# Mutating a minibinder against a Stentor CYTH domain protein

A phenylalanine projected from a helix of the target, with a methionine and an arginine nearby and the edge of a β-strand alongside. This site belonged to a CYTH domain-containing protein from *Stentor coeruleus*, and a 71-residue minibinder was modelled against it. Nothing was measured in a lab: the structures and the verdict on each change all came from computational prediction.

Target sequence: MAFRWLCRRFSCQEGKRLARLLGEYKDQLEKEYSLKQDLFMYLRENDIVVKEKPLSRDIKLELTLSYKNFIITFRAGKYDRIDQIHEKKIENFFPFQVSYNVKYEACLFECYAAKDNYAIVRTTILKHPIKVKRHSIEATDSFYRGPLTGIFEYETRRFLNGNLVEMGITNELVKNCIELARDKNDRLNIRWVDKIQTFLNS

Starting binder: MKAVEILIFYYNGKFWFYLRYLDPDDEGPPEERSIYGTVSDPFDSLEDALKYIKENYKDVEIIIQKEALEQ

Backbone model:
């Protein structure tokens, strides 16, 4: 309803002007888009499978580290400024989730990345493995997901994080997730302009 | 396998491509289907990479890194 009302509010002349301005914006986005070969080679070298949908911010990585199956889930975004973890207030961070999947269960780690490292903020045991087809976190909204790790002493929190790093969820891997999130964000912006232009020119 | 996009790049003296393809087990319209991404084996020249792509993938958008074109 509101979108159709918006279309009638833009006259043919106004719609064509907007489409032209958006075309200039798209041309700029395409000029600025840079292929990140180091990122793609990292994915290959680590046998990381990337799964995404054309118009979704959601990105899933499927990987095996030390014979353990992981899925890393995060969202596309710019992430131009990420605060350091030792700052008094962390406002700009990269949220991501790591699931360790076994036959009948999954251990889900809710994490955020600061500039040089990341922290686990919640750990949840699911009585089913994480599947890629749907947002499986929706199921965890109806279950108790455990306390925030802030209730633990510093040494306990550091030990928990150290175990995940030892399993192969390294800061380097997280940095590449951030780069992939930036890459997808750029591609999504270009496609968004395409869709609006096509609509306005029809 | 249904390829939707190929990105050719130059790295360490070789040519590579990143292939995006539709999940063969996912049903529905292409815009709603999941896409997998994977990197190819290396090629000695851009011509070899393009020949392989044209022989193995039909009707796919090919994007070539500027640096790969300048080799």
């Amino acid at each position: 309803m509101a979108f159709r009302w918006l279309c009638r509010r833009f006259s043919c002349q106004e719609g064509k002007r907007l489409a032209r301005l958006l075309g200039e914006y798209k041309d700029q986005l395409e000029k600025e888009y840079s292929l990140k070969q180091d990122l793609f080679m990292y994915l290959r070298e680590n046998d990381i499978v990337v799964k995404e949908k054309p118009l979704s911010r959601d990105i899933k990585l499927e990987l095996t580290l030390s014979y353990k199956n992981f899925i890393i889930t995060f969202r596309a975004g710019k992430y131009d400024r990420i605060d350091q973890i030792h700052e008094k207030k962390i406002e700009n961070f990269f949220p991501f989730q790591v699931s360790y999947n076994v036959k009948y269960e999954a251990c889900l780690f809710e994490c955020y990345a600061a500039k040089d490292n990341y922290a686990i903020v919640r750990t949840t045991i699911l009585k089913h493995p994480i599947k890629v087809k749907r947002h499986s976190i929706e199921a965890t909204d109806s279950f108790y997901r455990g306390p925030l790790t802030g209730i633990f002493e510093y040494e306990t929190r550091r030990f928990l994080n150290g175990n995940l790093v030892e399993m192969g969820i390294t800061n380097e891997l997280v940095k590449n997730c951030i780069e992939l999130a930036r890459d997808k964000n750029d591609r999504l912006n270009i496609r968004w302009v395409d869709k609006i232009q096509t609509f306005l020119n029809s | 396998m249904k390829a939707v996009e190929i990105l050719i790049f130059y790295y360490n003296g070789k040519f590579w491509f990143y292939l995006r393809y539709l999940d063969p087990d996912d049903e529905g319209p292409p815009e709603e289907r999941s896409i997998y991404g994977t990197v190819s084996d290396p090629f000695d020249s851009l011509e070899d990479a393009l020949k392989y792509i044209k022989e193995n993938y039909k009707d796919v958008e090919i994007i070539i890194q500027k640096e790969a074109l300048e080799q």

In the starting model, the binder's first two strands faced the helix carrying target F40, M41 and R44, while its third strand paired with the target backbone at V50 and E52. A script made each design by mutating the template, meaning the best design so far.

## 1. Y11D, Y36M, D41S

Together, Y11D, Y36M and D41S were predicted to be strongly deleterious. Binder D11 brought a negative charge close to target D38, M36 kept target K51 but lost V49, and S41 gave up a salt bridge to target R44. Any of these could have contributed.

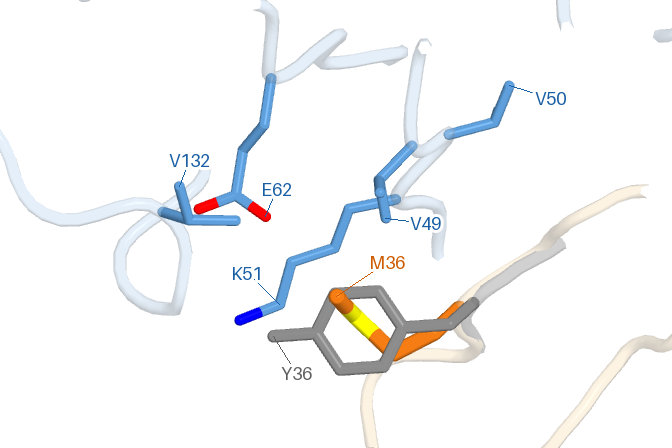
Y36M is shown with the old side chain in gray, the new one in orange, and target V49, V50, K51, E62 and V132 in blue. Here and below, any dashes link polar atoms that lie close in one sampled model; the text follows the consensus of the predictions, so the two can differ.

## 2. I35S

The calculation strongly disfavored I35S. This third-strand position kept its backbone hydrogen bond to target E52, but serine no longer rested against target P54. Binder R20 also lost its contacts with target E52, D183 and R187, suggesting that the larger nonpolar side chain had helped seat the whole region.

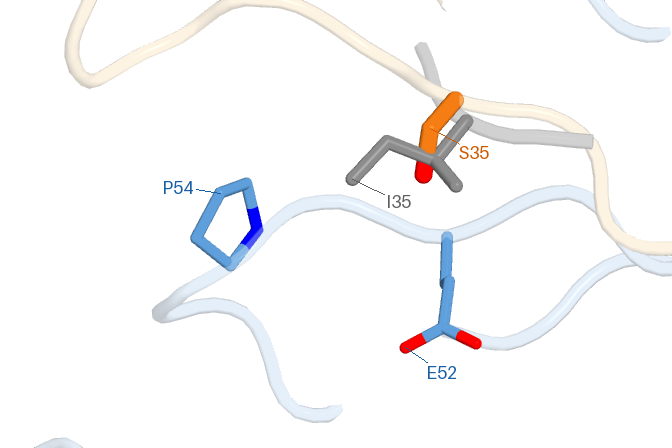
I35S is shown beside target E52 and P54.

## 3. D23S, E31D, D41L

The loop mutations D23S, E31D and D41L were disfavored as a group. Binder S23 lost a marginal contact with target K51, D31 lay against target L55 instead of grazing P54, and L41 could not form the salt bridge to target R44. Their effects could not be separated.

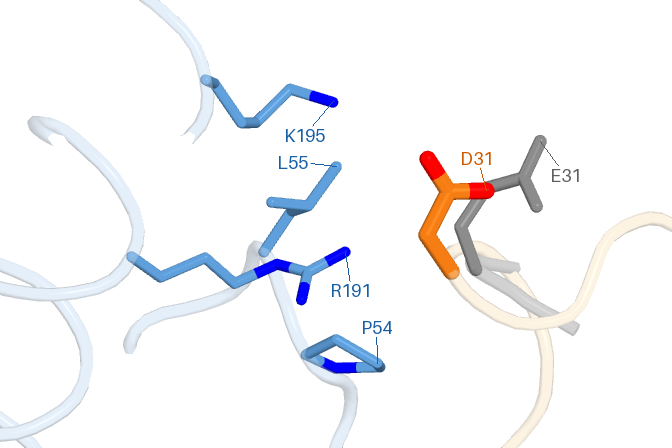
E31D appears with target P54, L55, R191 and K195.

## 4. Y18F

Y18F, in the second strand, was predicted to be deleterious. Both rings leaned on target F40, so the contacts did not explain why removing the hydroxyl mattered.

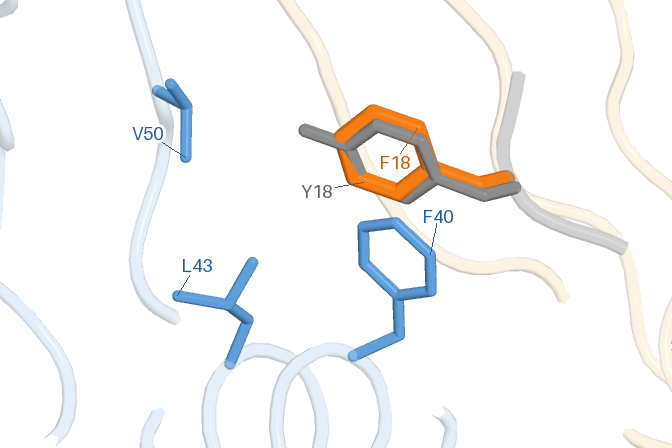
Y18F is shown near target F40, L43 and V50.

## 5. R20I

R20I was strongly disfavored by the calculation. From the second strand, the arginine had formed salt bridges with target E52 and D183 while lying against target R187, despite their like charges. With isoleucine, the binder could not be placed reliably. A short nonpolar side chain probably suited this charged patch poorly.

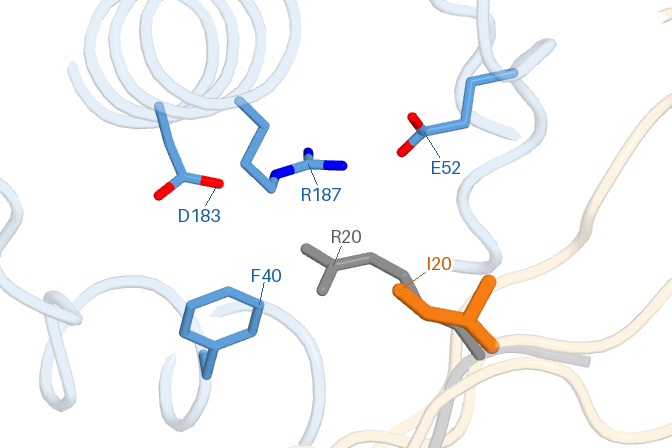
R20I appears with target F40, E52, D183 and R187.

## 6. W16L

W16L was predicted to be neutral, and the template stayed unchanged. Leucine on the second strand still met target M41 but no longer reached R44, and binder Y11 lost contact with target Q37. The large tryptophan ring was apparently dispensable.

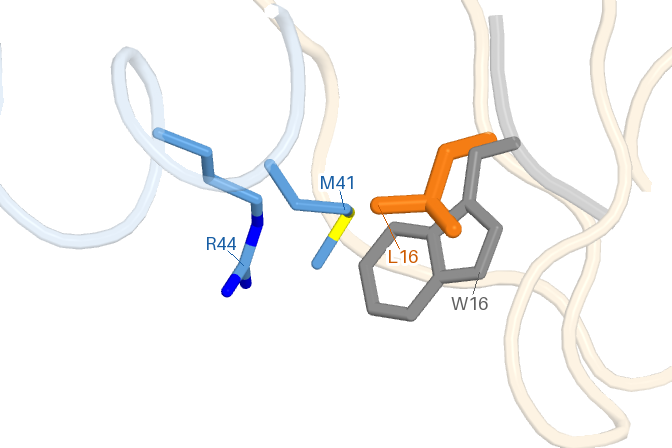
W16L is shown beside target M41 and R44.

## 7. W16Y, I35L, E70K

The calculation favored W16Y, I35L and E70K together, and this design became the template. Binder Y16 retained target M41 and R44, while binder L35 kept the backbone bond to target E52 and the contact with P54. Position 70, in a binder helix, had no lasting target contact before or after. Binder R20 lost its salt bridge to target D183. The contacts did not account for the gain, and no single mutation could be credited.

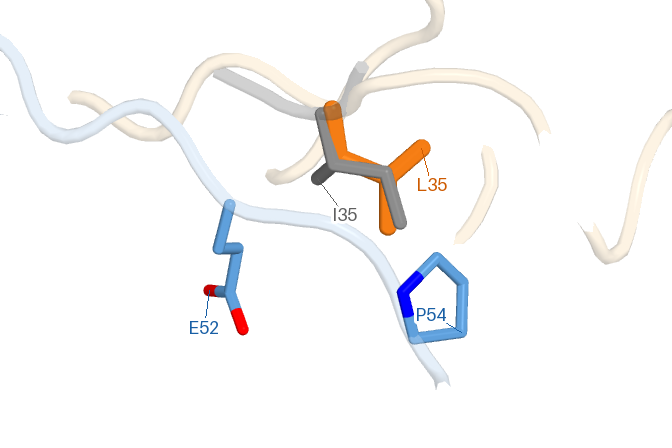
Binder I35L is shown with target E52 and P54.

## 8. Q65H

Q65H was predicted to be beneficial and was carried forward. This loop position exchanged a hydrogen bond to target Q37 for contact with target L35, where a flat ring may have covered the nonpolar surface better. Changes elsewhere may also have helped: binder Y11 gained a hydrogen bond to target D38, binder E31 a salt bridge to target K195, and binder T38 a contact with target V49.

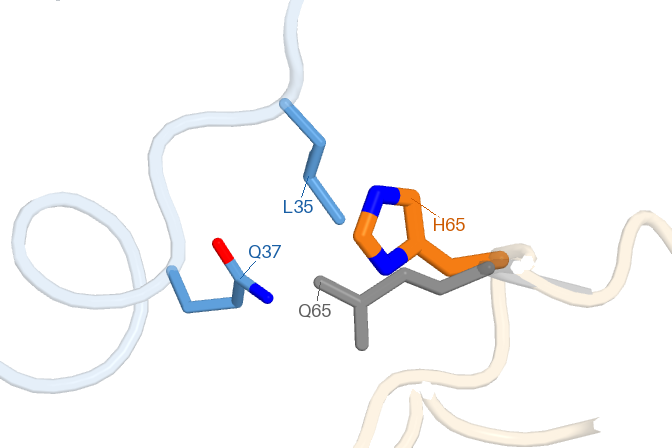
Q65H appears beside target L35 and Q37.

## 9. E32R, D41S, P42T

Combining E32R, D41S and P42T was strongly disfavored. Binder loop positions 32 and 42 only skimmed target K53 and R44, respectively, both before and after. S41 lost the salt bridge to target R44, and the recently gained contacts of binder E31 and T38 disappeared. The penalty could not be assigned to one mutation.

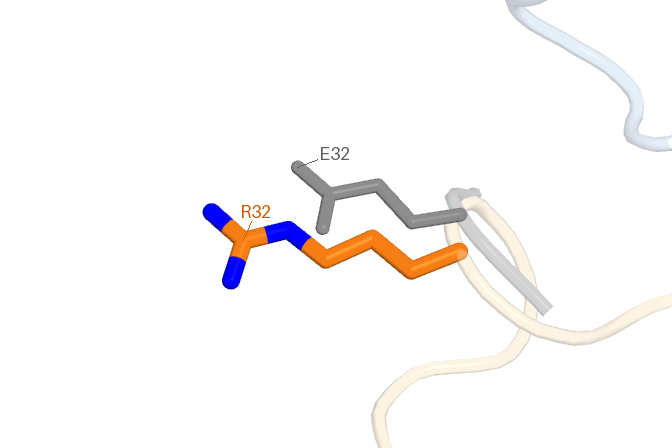
E32R is shown with no target residue close enough to be drawn.

## 10. F9L, R20Y, Y36F

The design carrying F9L, R20Y and Y36F was strongly disfavored. In the template, binder F9 had nestled among target L35, Q37, F40 and M41, R20 had paired with target E52, and Y36 had covered target V49 and K51. The mutant had no dependable placement on the target. That echoed design 5, making loss of the arginine a plausible cause, though not an isolated one.

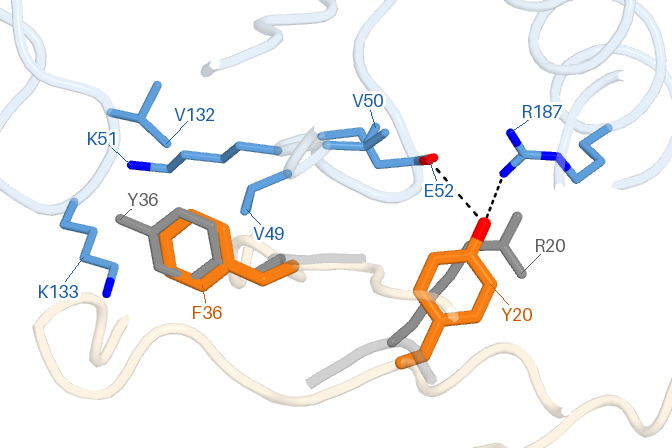
Y36F and R20Y appear with target residues including V49, K51, E52 and R187.

## 11. Y16W, S34A, G37S

Y16W, S34A and G37S were jointly predicted to be strongly deleterious. The local contacts gave little explanation: binder W16 still met target M41 and R44, A34 still met target K51, and S37 kept the backbone bond to target V50 while adding a hydrogen bond to E52. Binder E31 and T38, however, lost target K195 and V49. Adding a side chain at the glycine may have shifted the paired strands, but that was not tested alone.

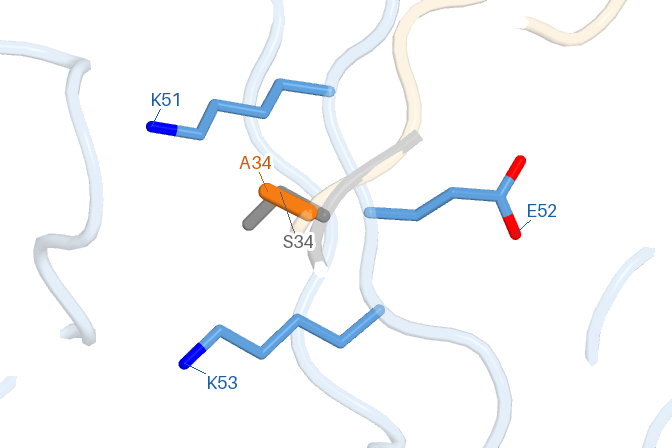
S34A is shown near target K51, E52 and K53.

## 12. F9W, E31D, R33K

The calculation disfavored the combination of F9W, E31D and R33K. Binder W9 touched the same residues as phenylalanine, and K33 remained peripheral. The shorter D31 kept a salt bridge to target K195 but lost one to R191. Binder Y11 and L35 also slipped away from target D38 and P54, respectively, so even chemically conservative changes seemed able to disturb the fit.

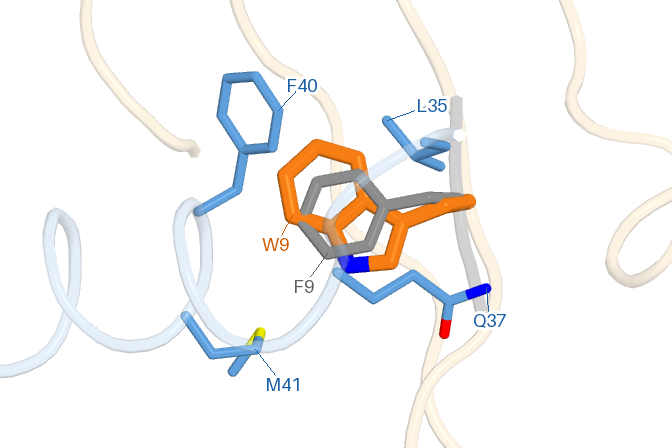
F9W is shown among target L35, Q37, F40 and M41.

## 13. F9V, Y11F, E67H

F9V, Y11F and E67H were predicted to be strongly deleterious in combination. Binder V9 merely brushed target L35, giving up the broad contact of the aromatic ring, and F11 lacked the hydroxyl that had bonded to target D38. Position 67 stayed marginal, near target Q37. Binder L7 gained contact with target F40 and binder Y10 a backbone bond to target Q37, while binder E31 lost target K195. Reduced coverage of the target helix was a likely contributor.

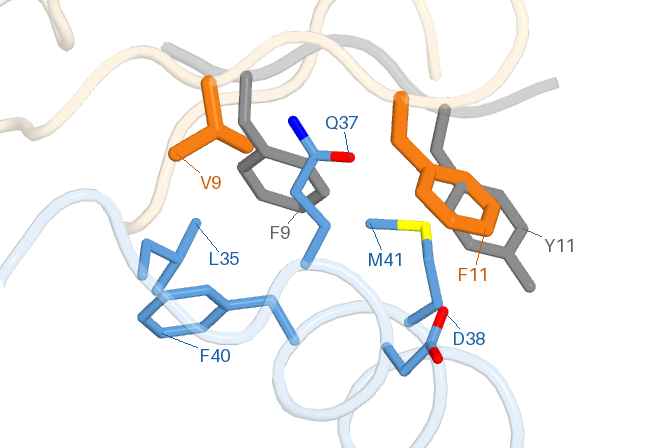
Y11F and F9V appear with target L35, Q37, D38, F40 and M41.

## 14. D41Q

D41Q was predicted to be neutral and was not adopted. Glutamine lost the salt bridge to target R44 and made only glancing contact. Losing that bridge was therefore probably not enough to explain designs 1, 3 and 9, although serine and leucine were never tested alone here.

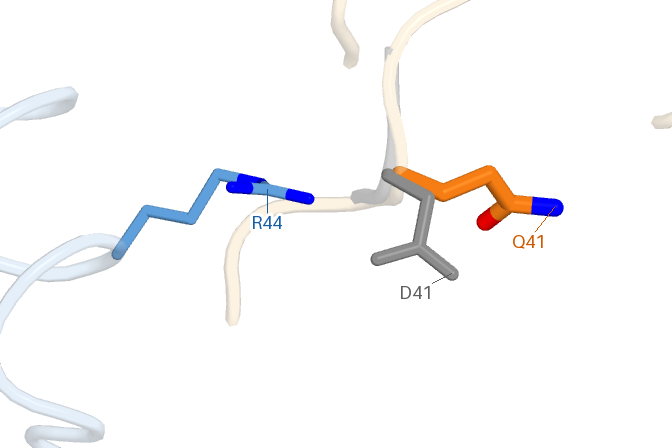
D41Q is shown beside target R44.

## 15. L7E

L7E was favored by the calculation and entered the template. This first-strand position traded a nonpolar contact with target L35 for a salt bridge to target R187. Because that arginine lay near binder R20, the added negative charge may also have eased repulsion between them.

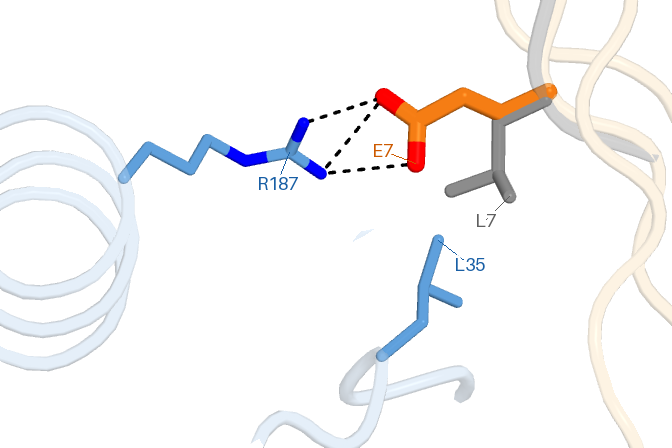
L7E appears with target L35 and R187.

## 16. E31I

E31I was predicted to be deleterious. In this template the loop glutamate only grazed target P54, whereas isoleucine settled against target L55. These contacts did not explain the loss, though earlier salt bridges to target R191 and K195 hinted that an acidic residue suited the neighborhood.

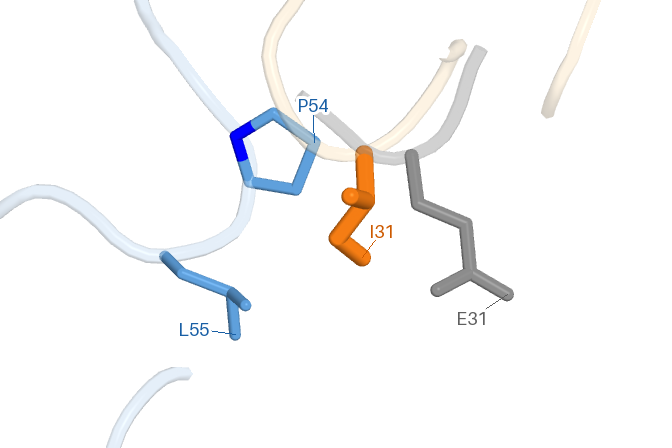
E31I is shown near target P54 and L55.

## 17. Y11L

The calculation disfavored Y11L. Leucine on the first strand preserved contact with target Q37 and M41 but not D38, suggesting that tyrosine's reach and polar tip better matched this partly polar helix face.

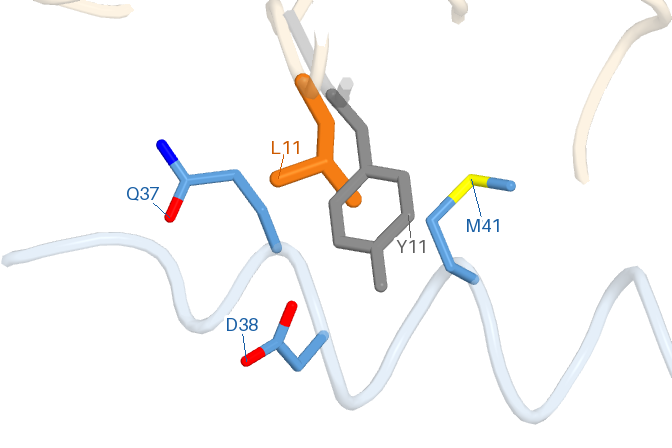
Y11L is shown beside target Q37, D38 and M41.

## The final design

Design 15 was the best overall, carrying L7E, W16Y, I35L, Q65H and E70K. It was strongly favored over the starting binder, and its interface was predicted with confidence.

Final binder: MKAVEIEIFYYNGKFYFYLRYLDPDDEGPPEERSLYGTVSDPFDSLEDALKYIKENYKDVEIIIHKEALKQ

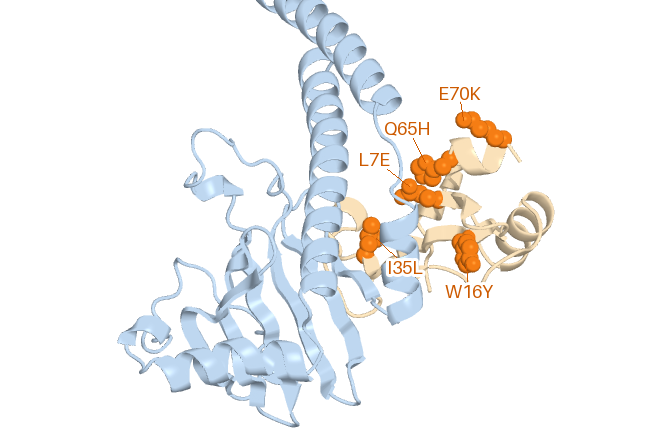
The whole final complex is shown with the target in pale blue, the binder in pale orange, and side chains that differ from the start as orange spheres.

## What this target wants from a binder

Against the helix around target F40, the predictions favored an aromatic surface made of binder F9, Y11 and Y18. Single mutations supported both tyrosines, while the evidence for F9 came only from combinations. Binder position 16 was more tolerant, and histidine was preferred over glutamine at 65, beside target L35.

Along the target strand, the favored models paired binder positions 35 and 37 with the backbone of target E52 and V50. They had leucine or isoleucine at 35 against target P54, and retained binder Y36 and G37, neither of which was tested alone. At the charged patch, they favored binder R20 opposite target E52 and binder E7 opposite target R187. The salt bridge from binder D41 to target R44 appeared optional.

The predictions argued against replacing binder R20 or E31 with a nonpolar residue such as isoleucine, shrinking position 35 to serine, shortening Y11 to leucine, or removing the hydroxyl of Y18.